Scientist: The target is the SAND domain of ULTRAPETALA 1 from Arabidopsis thaliana: EELQEMSGVNVGGDYVEVMCGCTSHRYGDAVARLRVFPTGDLEITCECTPGCDEDKLTPAAFEKHSGRETARKWKNNVWVIIGGEKVPLSKTVLLKYYN

The starting minibinder is: NLFMRVFRGMLKMLEETFKEVEEIVKKNPKATIWVLIRDKNGRLVLKKVYSAKEFKKAFREIVEVLRKDPFVLIWVRVLDKDGKPLMGQLLYPQ

The predicted pose of the binder on its target:
């Protein structure tokens, strides 16, 4: 499955957790942990600063938090690492059950 | 071999990144360097904050991680004295 090719994947009890990121021209890369639930729901825990406690962010909220002020394209702007490349969420199986 | 090829690639990226880090911390002596390393299975390997004066220590500690396992994700971020990001770079095996 595609998950085997993703870097930083942890399969937990009820969800898959993977490192994700969003890049802005102003601040560079911001990273977070993305949780994908069997329901298709997505939750992000930000790791953008030491002691950051923003959890249960939507992907759109994380996109804005990373410095992209027009966060209507999070499926294309939030990425994970697959095969040595930044791959937007829209091109991954992680969104297969998203609704 | 594959280990050494990945190690050398990661080390090169780290050296390039830390040239930028050095220039930034010279201009911002109260800045901090944030390092987060996870292995290929998402396990936390290193999560540490370094002062601007410790940038060489940060570099050496990351290299020691790479010597043990170069198949890691390394996130380096520099924040100013107020916590505002000055740079951020994710390093990963190519």
């Amino acid at each position: 499955e595609e998950l085997q090719e993703m870097s930083g994947v942890n399969v937990g009890g009820d969800y898959v957790e993977v490192m994700c990121g969003c890049t802005s021209h102003r601040y560079g890369d911001a990273v977070a942990r993305l949780r994908v639930f069997p329901t298709g729901d997505l939750e992000i825990t930000c790791e953008c600063t030491p002691g950051c406690d923003e959890d249960k962010l939507t992907p759109a909220a994380f996109e804005k938090h990373s410095g992209r002020e027009t966060a209507r394209k999070w499926k294309n702007n939030v990425w994970v690492i697959i095969g040595g490349e930044k791959v937007p969420l829209s091109k991954t199986v992680l969104l297969k059950y998203y609704n | 071999n594959l280990f050494m090829r990945v190690f050398r690639g990661m080390l090169k990226m780290l050296e390039e990144t830390f040239k930028e880090v050095e220039e930034i911390v010279k201009k911002n002596p109260k800045a901090t360097i944030w390092v987060l390393i996870r292995d290929k299975n998402g396990r936390l390997v290193l999560k540490k904050v370094y002062s601007a004066k410790e940038f060489k220590k940060a570099f050496r500690e990351i290299v020691e991680v790479l010597r043990k396992d170069p198949f890691v994700l390394i996130w380096v971020r520099v924040l100013d004295k107020d916590g505002k990001p000055l740079m951020g770079q994710l390093l990963y095996p190519q």

Colleague: Every structure and outcome here is a computed prediction, not a measurement.

Scientist: Could the binder swaps Met87Phe and Leu90Met boost binding?

Colleague: No, predicted binding stays level, so we keep the starting design. Position 87 grazes target Tyr27 either way. Met90 keeps the backbone hydrogen bond to target Asp29 and the contact with Trp79, trading Ile81 for Val31.

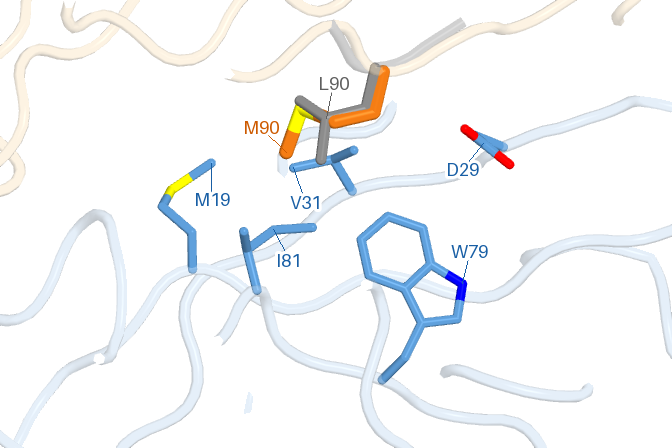
Leu90Met, with the old side chain gray, the new one orange, and target Met19, Asp29, Val31, Trp79 and Ile81 blue. Each close-up shows one of several predicted models, with close polar atoms joined by dashes; the text goes by what most predictions agree on, which may be fewer bonds.

Scientist: What do Trp34Tyr and Tyr92Phe do to binding?

Colleague: They slightly enhance predicted binding, and both carry forward. Trp34 rests against target Pro50, while Tyr34 also reaches Cys48 and Thr49. Phe92 keeps tyrosine's contacts with target Ile81, Gly84 and Lys86. Either swap could be responsible.

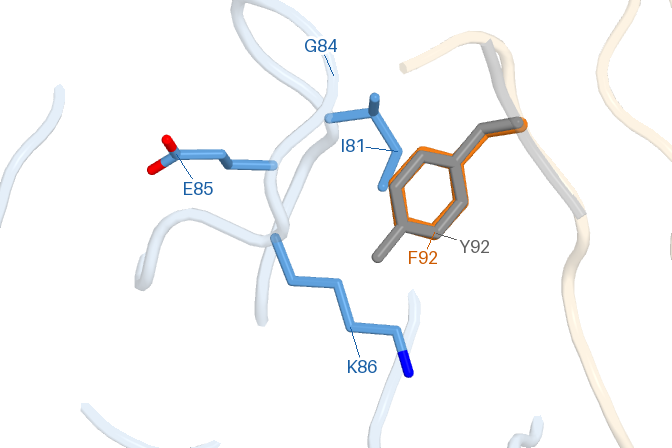
Tyr92Phe beside target Ile81, Gly84, Glu85 and Lys86.

Scientist: Which direction does binding move with Trp75Tyr?

Colleague: Sharply upward in the prediction, giving a new best design so far. Tyr75 still hydrogen-bonds to the backbone of target Asp29 and touches Val31 and Cys48, but releases Ala30 and Glu47. Binder Tyr34 gains a hydrogen bond to the target backbone at Glu47, and binder Arg77 moves its bond from target Cys48 to Tyr27. The smaller ring may let its neighbours settle better.

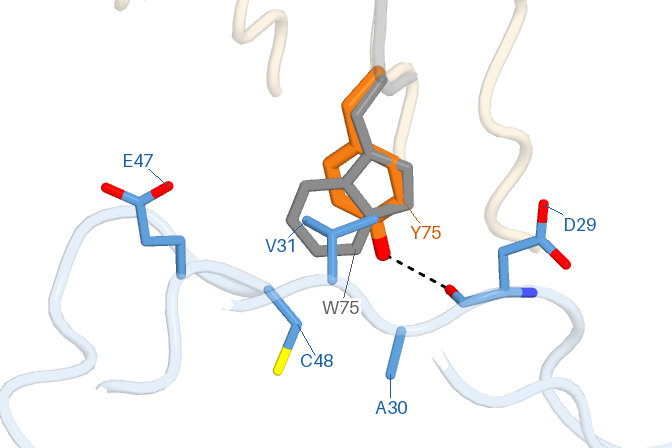
Trp75Tyr among target Asp29, Ala30, Val31, Glu47 and Cys48.

Scientist: Would a mutant with Lys40Leu, Leu73Tyr, Tyr75Ala and Met87Tyr bind less well than the best design so far?

Colleague: Yes, it is predicted to bind far less well. Ala75 touches only target Val31, losing Cys48 and the Asp29 hydrogen bond. Tyr73 adds hydrogen bonding to target Ser7 and contact with Ile81, while binder positions 40 and 87 keep their contacts. Losing the ring at 75 is a plausible cause, though it is not isolated.

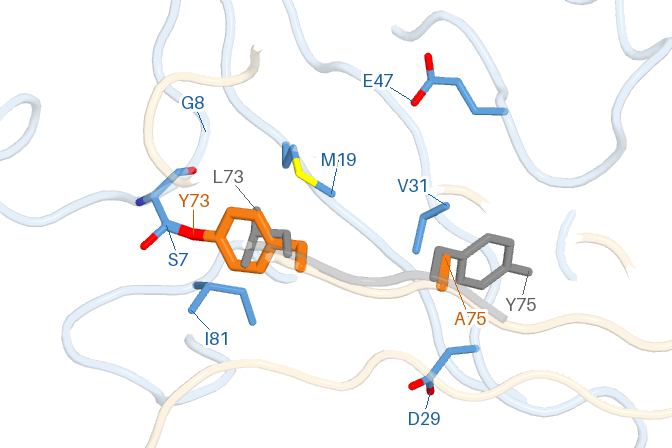
Leu73Tyr and Tyr75Ala near target Ser7, Met19, Asp29, Val31 and Ile81.

Scientist: Is the Pro93Asn mutant a stronger binder?

Colleague: No, it is modelled as equivalent and is not kept. Either residue only brushes target Gly84 from the binder's tail.

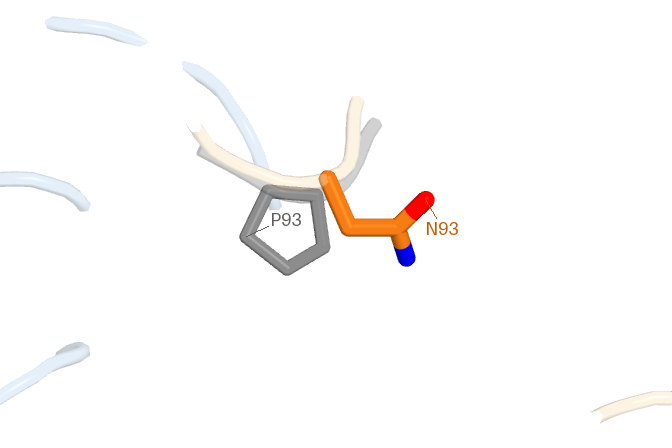
Pro93Asn, with no target residue close enough to draw.

Scientist: Could Met13Lys and Leu73Asn boost binding?

Colleague: No, expected binding stays level, so neither is kept. Binder position 13 sits in a helix without lasting target contact. Asn73 still meets target Met19 and hydrogen-bonds to Ser7, which leucine simply leans against.

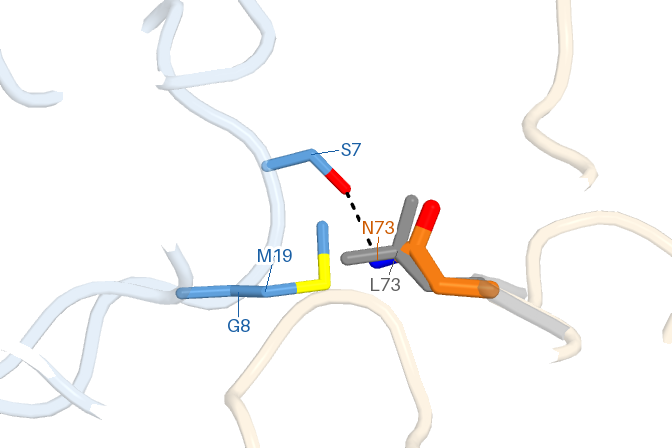
Leu73Asn beside target Ser7, Gly8 and Met19.

Scientist: Explain what Lys47Ile and Tyr75Trp do.

Colleague: They greatly impair predicted binding. Ile47 makes fuller contact with target Pro50 than lysine does. Trp75 again spreads onto target Ala30 and Glu47, and binder Arg77 trades its hydrogen bonds to the target backbone at Tyr27 and Asp29 for one at Cys48. This reverses the earlier helpful swap, making tryptophan the likely cause.

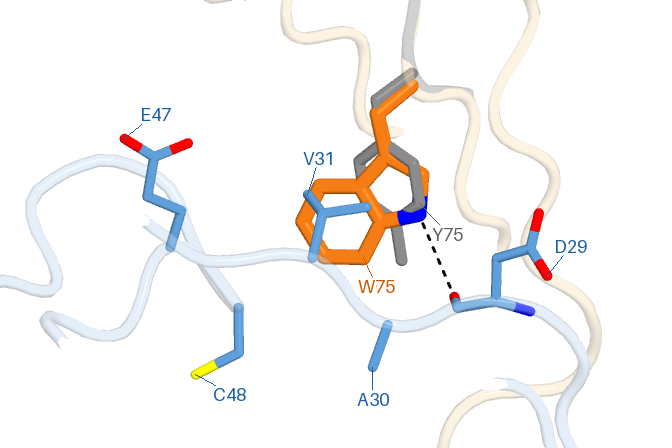
Tyr75Trp among target Asp29, Ala30, Val31, Glu47 and Cys48.

Scientist: Which way does binding move with Leu73Phe and Gln89Lys?

Colleague: Downward, by prediction. Phe73 adds target Ile81 to leucine's Ser7 and Met19 contacts, while position 89 still just skims target Asp29. Binder Arg77 loses its hydrogen bond to target Tyr27, so the added bulk may shift the fit.

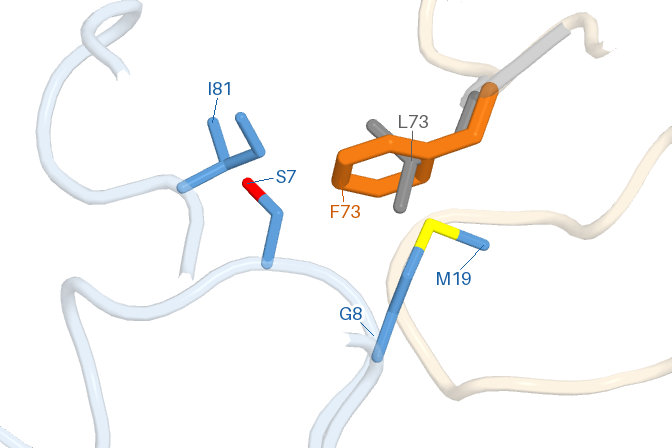
Leu73Phe beside target Ser7, Gly8, Met19 and Ile81.

Scientist: Would combining Val35Phe, Val72Gln, Tyr75Leu and Phe92Leu weaken binding?

Colleague: Yes, computed binding is weaker. Leu75, lacking a hydroxyl, loses the hydrogen bond to target Asp29 and also leaves Cys48. Leu92 retains only target Ile81, whereas phenylalanine also covers Gly84 through Lys86. Binder positions 35 and 72 make no lasting target contact. Either lost ring could matter, as could effects on the fold.

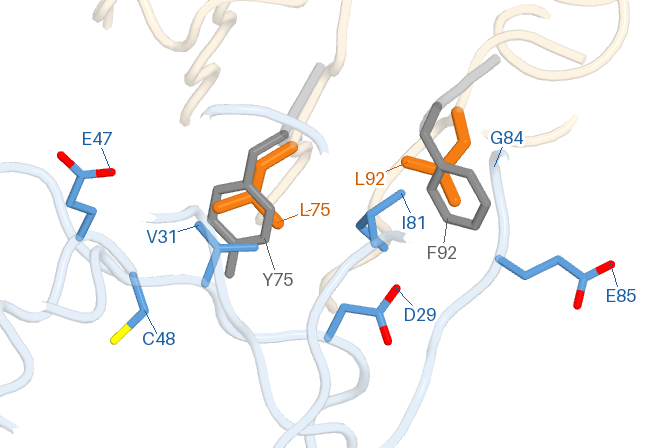
Tyr75Leu and Phe92Leu near target Asp29, Val31, Cys48, Ile81 and Gly84.

Scientist: Does Leu73Asn alone make a stronger binder?

Colleague: No, it is predicted to be equivalent, so leucine stays. Asn73 again bonds to target Ser7 and touches Met19, while binder Arg38 loses its contact with that methionine. This partly polar patch seems to accept either side chain.

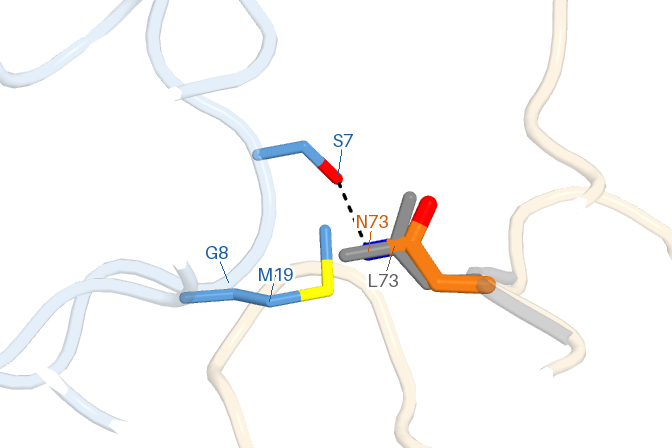
Leu73Asn with target Ser7, Gly8 and Met19.

Scientist: Could Val21Ile, Leu73Tyr, Lys84Arg and Gln89Lys boost binding?

Colleague: No, they reduce predicted binding. Tyr73 gains a hydrogen bond to target Ser7 and reaches Ile81, but binder Arg38 leaves target Met19 and binder Arg77 loses its bond to target Tyr27. Arg84 lacks lysine's close approach to the like-charged target Arg26, position 21 makes no lasting contact, and 89 remains marginal. A ring at 73 again accompanies a decline.

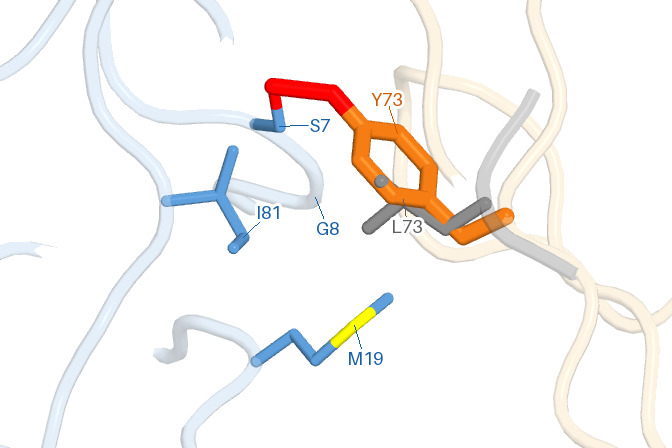
Leu73Tyr beside target Ser7, Gly8, Met19 and Ile81.

Scientist: What does Arg38Asn do?

Colleague: It leaves modelled binding about unchanged, so arginine stays. Asn38 gives up a salt bridge to target Glu47 and close contact with Met19 and Arg33. It also removes a positive charge beside target Arg33, so the loss and the relief may cancel.

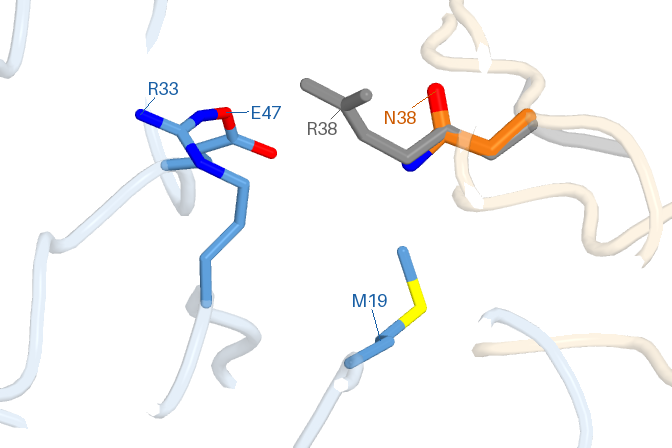
Arg38Asn near target Met19, Arg33 and Glu47.

Scientist: Where does binding move with Gln89Lys alone?

Colleague: Nowhere; the prediction stays flat, and glutamine remains. Both residues hardly reach target Asp29. This points toward the rings at binder position 73 in the weaker mutants that include Gln89Lys.

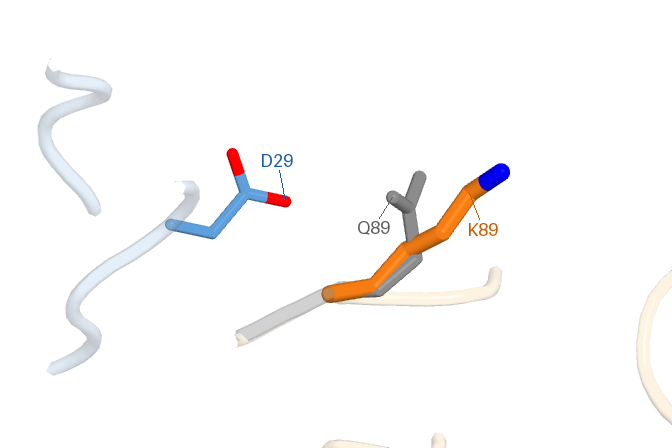
Gln89Lys beside target Asp29.

Scientist: Would a mutant with Asn1Ser, Met13Lys, Val25Leu and Thr32Ser bind less well than the best design so far?

Colleague: No, it is predicted to bind better, and all four swaps are kept. They lie at the binder's start, in its helix and in its first strand. None holds a target contact before or after, so contacts do not explain the gain.

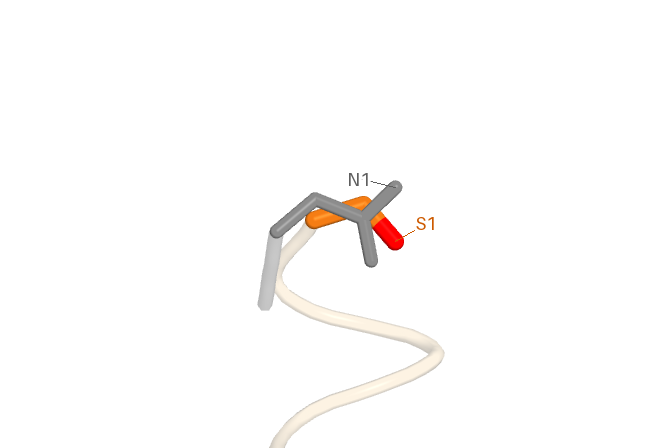
Asn1Ser, with no target residue near enough to show.

Scientist: Which design is best overall?

Colleague: That last mutant, predicted to bind far better than the start, with moderate confidence in its interface: SLFMRVFRGMLKKLEETFKEVEEILKKNPKASIYVLIRDKNGRLVLKKVYSAKEFKKAFREIVEVLRKDPFVLIYVRVLDKDGKPLMGQLLFPQ

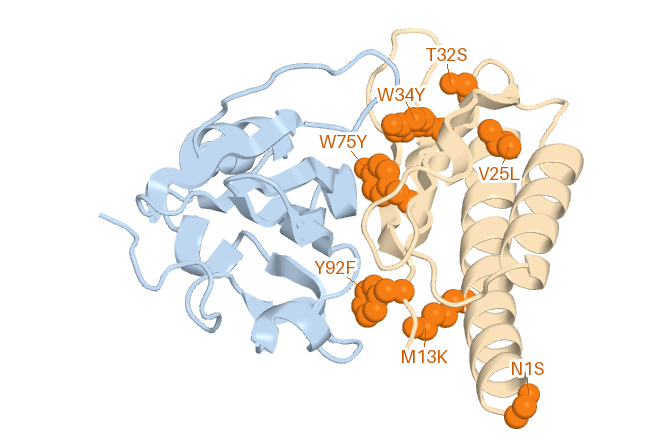
The final complex, with the target pale blue, the binder pale orange and side chains that differ from the start as orange spheres.

Scientist: What does this target want from a binder?

Colleague: The predictions favor hydrogen bonds to its backbone, surrounded by nonpolar contact. The clearest preference is binder Tyr75, whose ring meets target Val31 and Cys48 and which bonds to Asp29. Binder Arg77 and Gly88 bond to target Tyr27 and Asp29, and binder Lys40 pairs backbones with target Gly8 and Val9.

Binder Tyr34, against target Glu47 through Pro50, and binder Phe92, against target Ile81, Gly84 and Lys86, are slightly favored as a pair. Leucine or methionine at binder position 90 appears to suit the nonpolar patch around target Trp79, and leucine or asparagine serves at binder position 73.

The predictions argue against tryptophan at 75. Less firmly, because those swaps come in combinations, they also disfavor alanine or leucine at 75, leucine at 92 and aromatic rings at 73.